Q: What is the target?

A: It is a thioredoxin domain-containing protein from Bacillaceae, paired here with an 87-residue helical minibinder.

Q: Here is the target sequence: MVPIQSLDEFYSLISDNDVAVLLVKTNGCSVCDAVEQQLEDGAVEDPEVPAVRIKLEDVPEFSGEYLVFSAPTVLLFIEGKEYWRGSRFVRFDEMNQMISSYKAE

And here is the starting binder: SEEELMERLKEMYKKIDDPEAKKMFRGMMKLIKRVEEMEDNKAYTNLVREYILELDAFDKQGGKPEEFKEFVKVFKKFLEELLKERQ

Co-folded model of the target and the binder:
Amino acid sequence: MVPIQSLDEFYSLISDNDVAVLLVKTNGCSVCDAVEQQLEDGAVEDPEVPAVRIKLEDVPEFSGEYLVFSAPTVLLFIEGKEYWRGSRFVRFDEMNQMISSYKAE
Amino acid sequence: SEEELMERLKEMYKKIDDPEAKKMFRGMMKLIKRVEEMEDNKAYTNLVREYILELDAFDKQGGKPEEFKEFVKVFKKFLEELLKERQ
């Protein structure tokens, strides 16, 4: 997955893409690694939607900016705004339904 | 009421001196504004519920100033009122 190393990189991503998926993870988190593998295996069904990751160790200010204190957390951004998140038990089917609904508009 | 809770949140923000807490508070206020602007009730409900869960996880952490912990509690109550409003 493409790593995001700063808030500025993240802001550029959501400015350049109508829909973007973000994984927030920490080091030494096996559940995070499993969710990352699911994303790499096509958990985001639409191939035009980028999936990127932030390690909180690399971008600690992300936690307060977006209220992420649990890892893993998957966030969905549509037109630069957060529309969905899932933590712990990430329901990718729900996320994909939101993406599909947006694109069908 | 959510209006009373929002006014309390704004007053508490003015009193926060810790730079790290102030950054987090600013992020929280921005997210409130985004949620209040959302037209999709399903997205709104899911997002507000997830924010409440994150604040519960945060509230269990130690070593935070008492005024910041109190702010988080009021913020959670505000989100709970927002969730009721969209019935």
């Amino acid at each position: 997955m493409v790593p995001i190393q700063s808030l500025d990189e993240f802001y550029s991503l959501i400015s350049d893409n109508d829909v973007a998926v973000l994984l927030v993870k920490t080091n030494g988190c096996s559940v995070c690694d499993a969710v990352e593998q699911q994303l790499e295996d096509g958990a985001v069904e639409d191939p035009e939607v980028p999936a990127v990751r932030i390690k909180l160790e690399d971008v600690p200010e992300f936690s307060g900016e977006y209220l992420v204190f649990s890892a893993p957390t998957v966030l969905l951004f549509i037109e630069g705004k957060e529309y969905w998140r899932g933590s712990r038990f990430v329901r990718f089917d729900e996320m994909n339904q939101m993406i599909s609904s947006y694109k069908a508009e | 009421s959510e209006e009373e809770l929002m006014e309390r949140l704004k007053e508490m923000y003015k009193k926060i001196d810790d730079p790290e807490a102030k950054k987090m508070f600013r992020g929280m206020m921005k997210l409130i504004k985004r949620v209040e602007e959302m037209e999709d009730n399903k997205a709104y409900t899911n997002l507000v519920r997830e924010y409440i869960l994150e604040l519960d996880a945060f509230d269990k952490q130690g070593g935070k100033p008492e005024e910041f912990k109190e702010f988080v509690k009021v913020f959670k109550k505000f989100l709970e009122e927002l969730l009721k409003e969209r019935q």

Where is the site?

A: It spans the target's G64 to S70, where a helix runs into a loop, and a strand from K81 to S87. The binder faces it with helices 2 and 3. All structures and outcomes here are computed, not measured.

Q: What does G27N do, in helix 2?

A: It is predicted to be beneficial and becomes the running best. Glycine only grazes the target's G64 and E65, whereas asparagine rests against them and hydrogen bonds to E65 and the G64 backbone. These bonds plausibly outweigh the lost salt bridge between binder K30 and target E65.

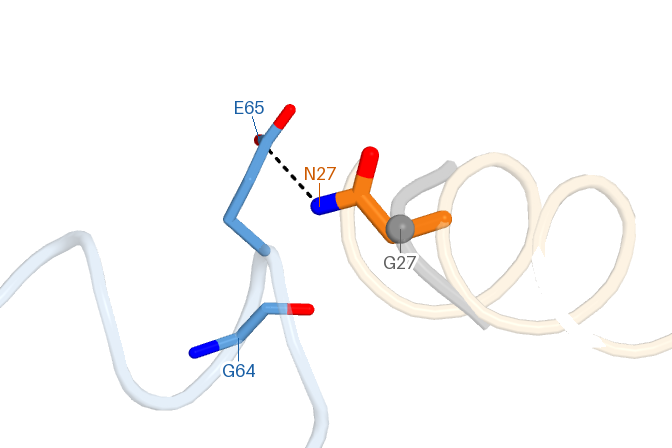
G27N beside target G64 and E65, with the old side chain gray, the new one orange and target residues blue. Here and below, any dashes link polar atoms that lie close in one sampled model; the description keeps to bonds found in a majority of the models.

Q: And L47V/E54M, in helix 3?

A: This variant comes out far behind in the prediction. Leucine lies against the target's E82, Y83 and W84, which the shorter valine hardly reaches. Methionine stays against target L67 and V68 and adds F69, but loses glutamate's hydrogen bonds to S70 and the loop backbone. This variant alone cannot apportion the blame.

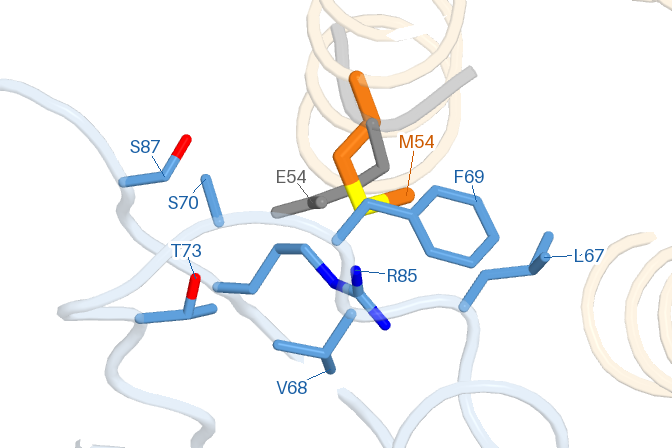
E54M with the target's L67 to S70 loop and R85.

Q: What about L47R/E50Q?

A: It is expected to reduce affinity sharply. In the running best, L47 covers the target strand, while E50 leans on target R85 and hydrogen bonds to S87. The variant cannot be placed reliably, so its contacts are unknown. Adding a charge at a hydrophobic contact and removing one near R85 could both be costly.

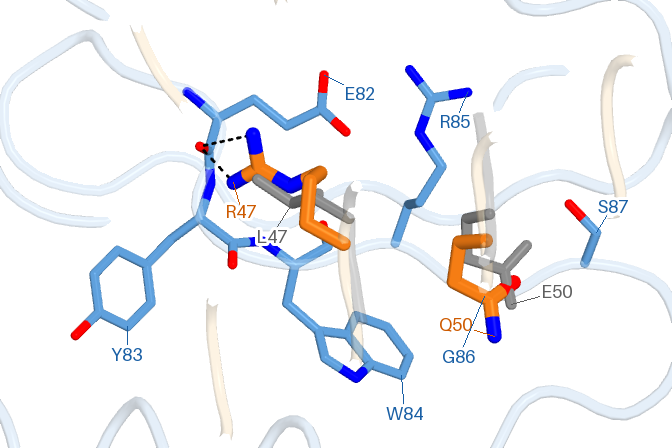
L47R/E50Q along the target strand from E82 to S87.

Q: How does Y51L fare?

A: It underperforms the running best in silico. This helix 3 tyrosine spans the target's L67 and R85 and hydrogen bonds to E82. Leucine merely brushes R85, and neighboring contacts rearrange. The position seems to need the ring's reach, its hydroxyl, or both.

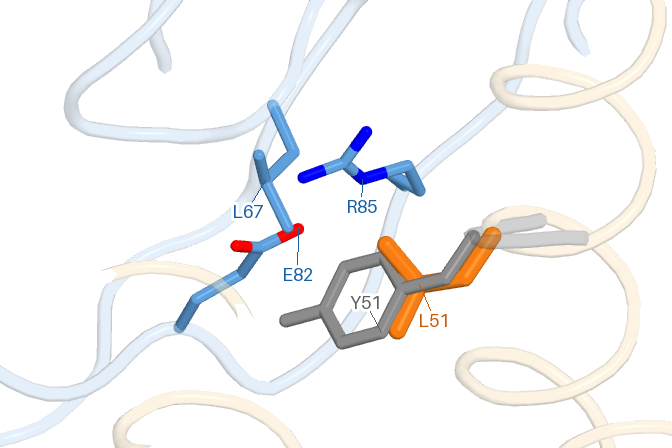
Y51L with target L67, E82 and R85.

Q: What happens with L31H, in helix 2?

A: It is predicted to be neutral and is not carried forward at this point. Histidine keeps leucine's contacts with target Y66 and L67 and adds a hydrogen bond to the E65 backbone. The cost of taking a polar ring out of water may offset that bond.

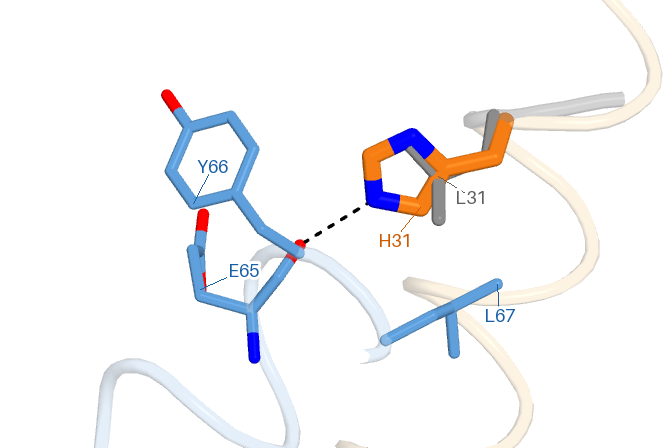
L31H with target E65, Y66 and L67.

Q: And K23I/N46S?

A: The pair is predicted to be strongly deleterious. In helix 2, isoleucine gives up lysine's faint contact with target E65. In helix 3, serine keeps asparagine's hydrogen bond to the target's R85 backbone but no longer lies against W84. Binder L47 and E54 also lose contacts. Looser packing may be responsible, though neither edit is isolated.

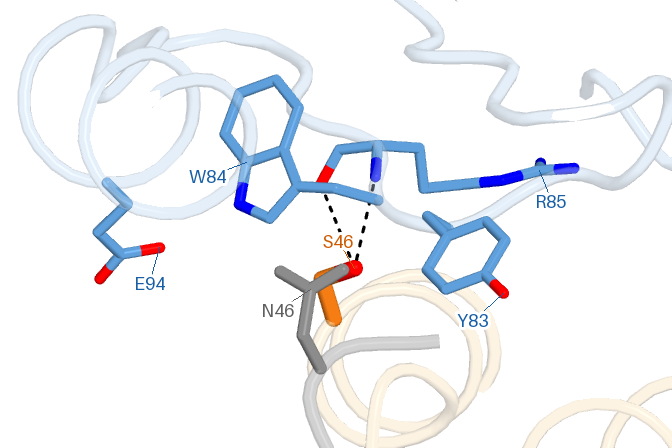
N46S with target Y83, W84, R85 and E94.

Q: What does A43F do, early in helix 3?

A: It comes out behind in the prediction. Alanine already meets the target's Y83 and M98, and phenylalanine meets the same residues. The ring may be too bulky there, but the contacts do not explain the loss.

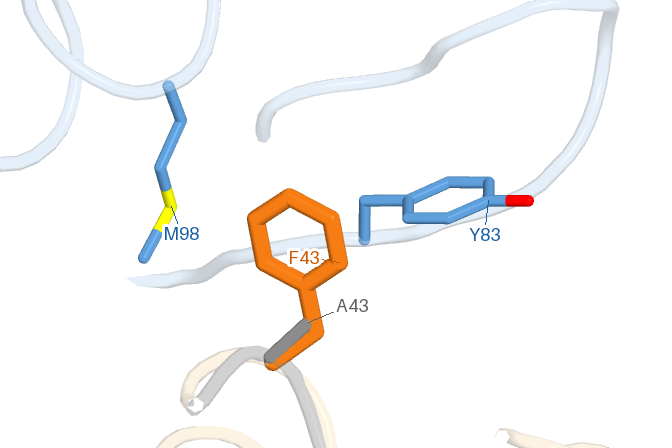
A43F with target Y83 and M98.

Q: What about E54M alone?

A: It is level with the running best in silico. The hydrogen bonds to the target loop vanish, but methionine lies along L67, V68, F69 and T73, and binder A57 reaches target F69. Nonpolar contact apparently compensates. This points to L47V, alone or in combination, as the trouble in L47V/E54M.

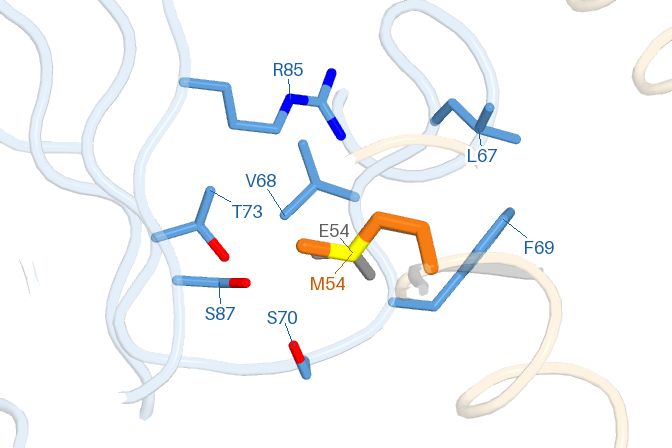
E54M with the target's L67 to S70 loop and T73.

Q: And E54V?

A: It underperforms badly in silico, and no trustworthy binding arrangement emerges. Valine cannot make glutamate's hydrogen bonds to the target loop, but neither can methionine. A likelier cause is its branching next to the backbone, which suits helices poorly and may fit awkwardly against the loop.

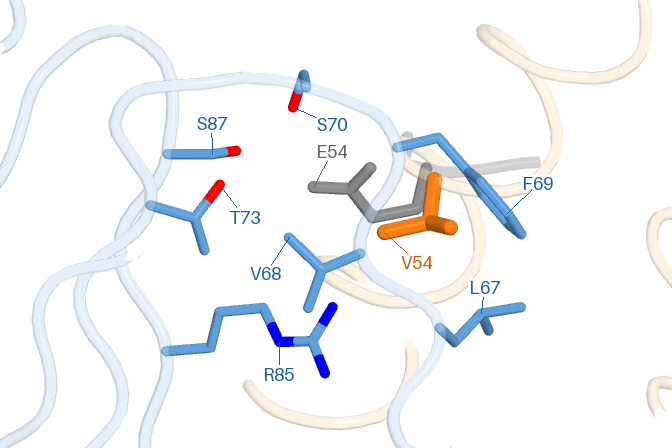
E54V laid onto the earlier design's pose, with target L67 to S70 and R85.

Q: How does L53F do?

A: It is expected to leave affinity about unchanged. On helix 3, leucine skims the target's S87 and R88, and phenylalanine settles against them. The added contact brings no clear gain, so the running best still carries only G27N.

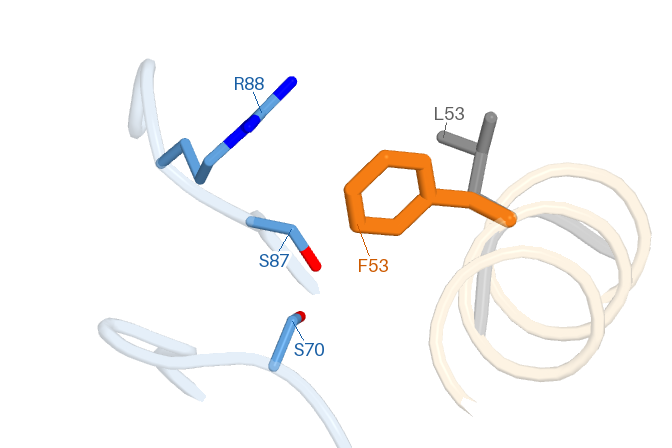
L53F with target S70, S87 and R88.

Q: What about K42E/E54W?

A: This variant falls far behind in the prediction. Beforehand, K42 just grazes target M98 and E54 bonds to the target loop. Afterward, the binder's placement is too uncertain to read. Tryptophan may be too large for the space, but the charge reversal could also contribute.

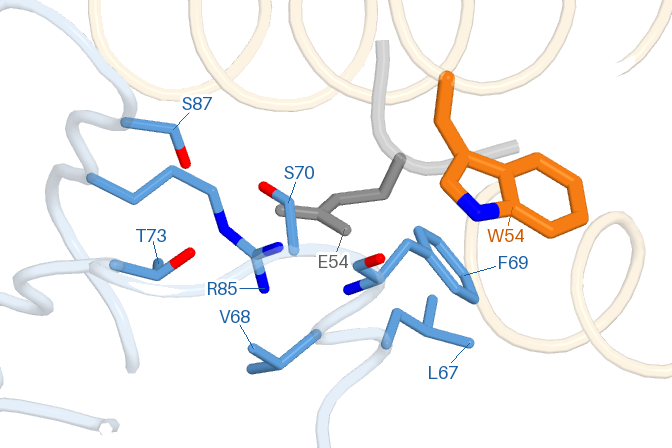
E54W with target L67 to S70, T73 and R85.

Q: And K42F?

A: The prediction is neutral. Phenylalanine turns lysine's glancing contact with target M98 into fuller contact with E94 and M98. As with L53F, extra coverage at the rim of the site seems to count for little.

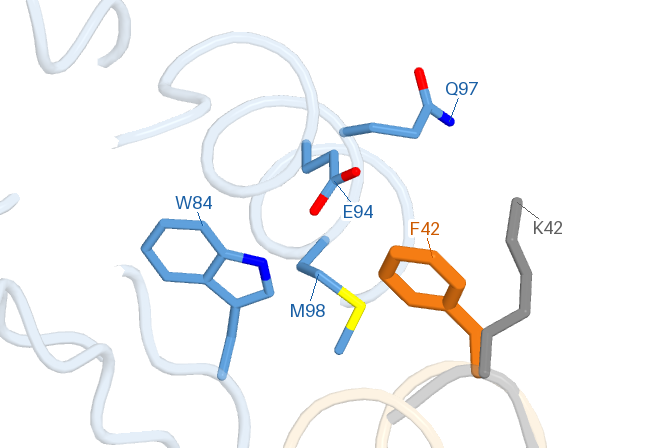
K42F with target W84, E94, Q97 and M98.

Q: What does M12V/L82M do?

A: It outperforms the running best in silico, so both edits join G27N. Binder positions 12 and 82 lie in helices 1 and 4, and neither has lasting contact with the target before or after. The contacts do not explain the gain, although a change in the binder's own packing is possible.

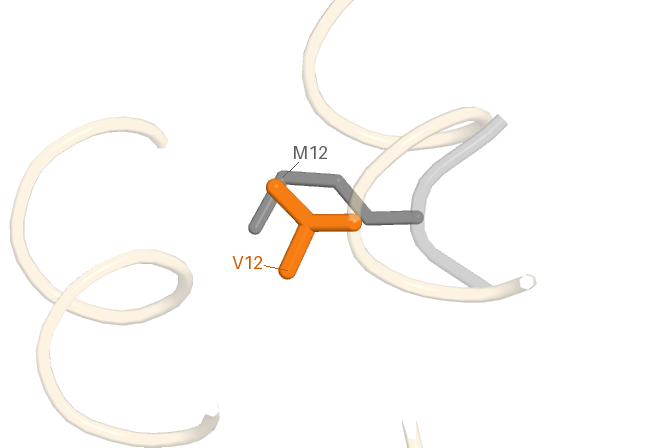
M12V, with no target residue close enough to be drawn.

Q: On that background, how does L31H/L55M fare?

A: It is expected to enhance affinity and becomes the running best. Here L31 contacts only target Y66, and histidine adds L67 and a hydrogen bond to the E65 backbone. In helix 3, L55 scarcely reaches target L67, while methionine rests on F69. Binder M28 and A57 also close on that ring, which may help bury it. L31H alone is neutral on the earlier background, but nothing isolates L55M, so the credit belongs to the pair.

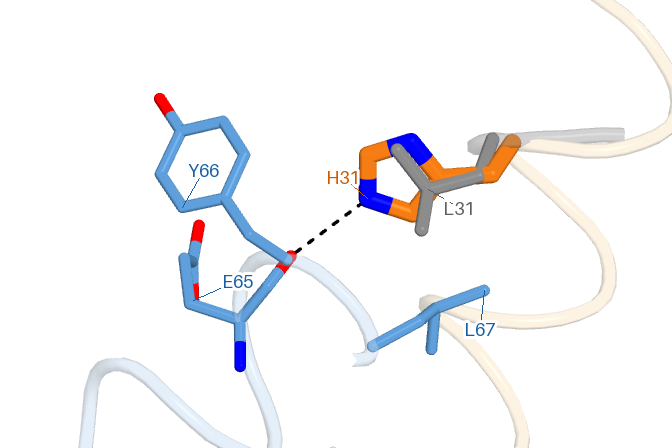
L31H beside target E65, Y66 and L67.

Q: What about M55Q?

A: It is predicted to be deleterious. Glutamine is about as long as methionine but polar, and it loses the contact with target F69 without finding another. The salt bridge between binder K30 and target E65 returns, yet does not rescue it. This suggests that position 55 is better kept hydrophobic.

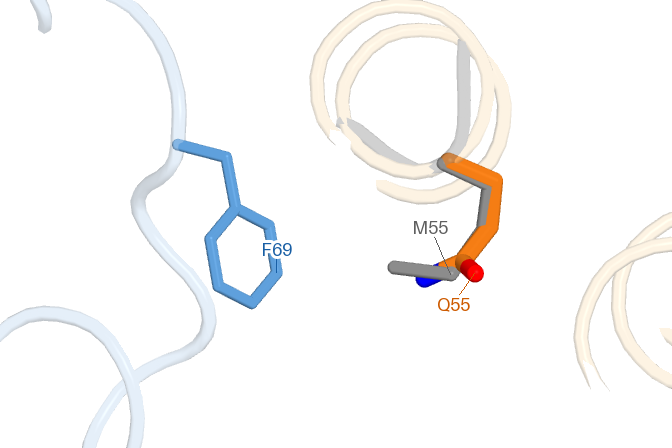
M55Q with target F69.

Q: And M24L/E70A?

A: The variant comes out about even in the prediction. In helix 2, leucine keeps methionine's contact with target G64 but loses F69, and binder M55 slips off that ring too. Binder position 70, in helix 4, has no stable target contact either way. Some contact around F69 appears dispensable.

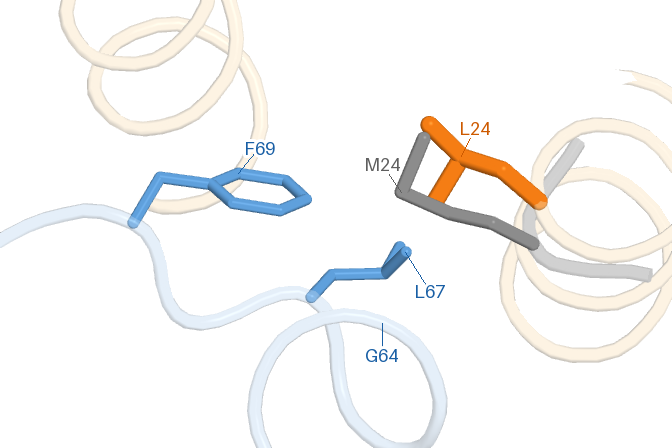
M24L with target G64, L67 and F69.

Q: How does F58L do?

A: It is predicted to be neutral. Leucine sits against the target's F69 as phenylalanine does, so this helix 3 position seems to manage without an aromatic ring.

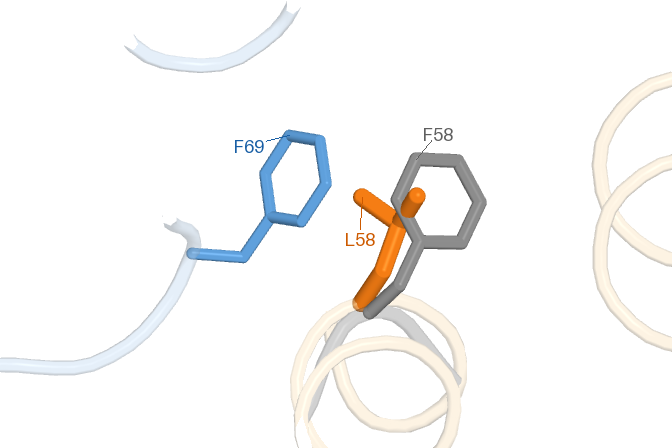
F58L with target F69.

Q: What about L53E/E54A?

A: It roughly matches the running best in silico. Position 53 goes from resting on target R88 to skimming S87 and R88. Alanine loses E54's hydrogen bonds to the target loop and its salt bridge with R85, keeping only faint contacts. The contacts do not explain why this costs so little, but alanine's tolerance fits the idea that shape and helix preference matter at 54.

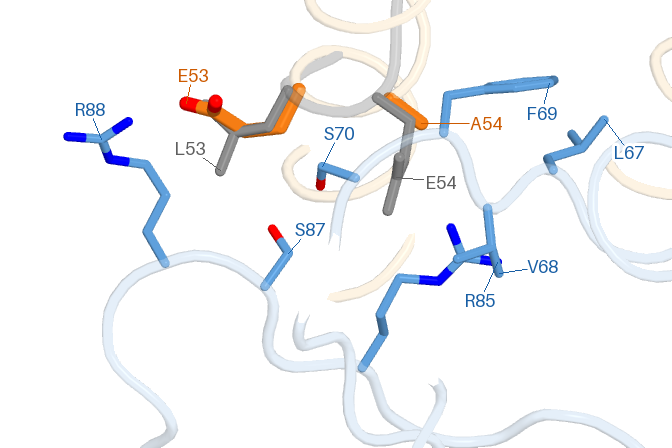
L53E/E54A with target L67 to S70, R85, S87 and R88.

Q: Which design is best overall?

A: The one carrying M12V/G27N/L31H/L55M/L82M, which comes out far ahead of the starting design in the prediction.

Its sequence is: SEEELMERLKEVYKKIDDPEAKKMFRNMMKHIKRVEEMEDNKAYTNLVREYILEMDAFDKQGGKPEEFKEFVKVFKKFLEEMLKERQ

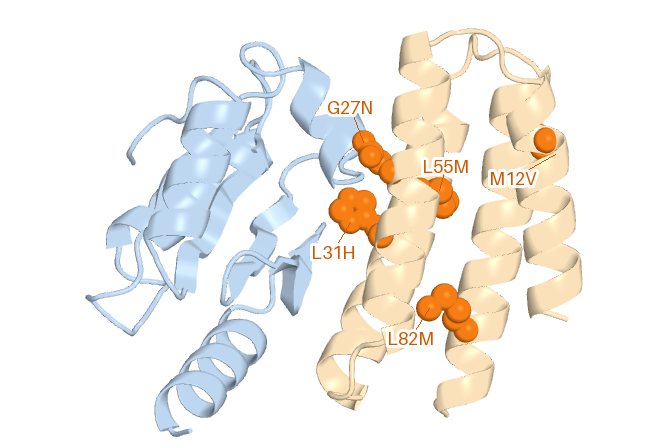
The whole final complex, with the target pale blue, the binder pale orange and side chains that differ from the start as orange spheres.

Q: So what does this target want from a binder?

A: At the target's G64 and E65, the predictions favor hydrogen-bonding side chains: binder N27, and H31 when paired with M55. Around target L67 and F69, they favor a hydrophobic surface from binder positions 24, 28, 55 and 58, with leucine tolerated at 24 and 58. Along the target strand, they favor keeping the binder's small A43 and its Y51, which offers both a ring and a hydrogen bond. Hydrophobic L47 and polar N46 and E50 also look worth keeping, though that evidence comes from paired edits.

Binder position 54 accepts glutamate, methionine or, alongside L53E, alanine. The predictions disfavor valine there, and possibly tryptophan, as well as phenylalanine at 43, leucine at 51 and glutamine at 55. They give no clear reward for aromatic rings at the rim positions 42 and 53.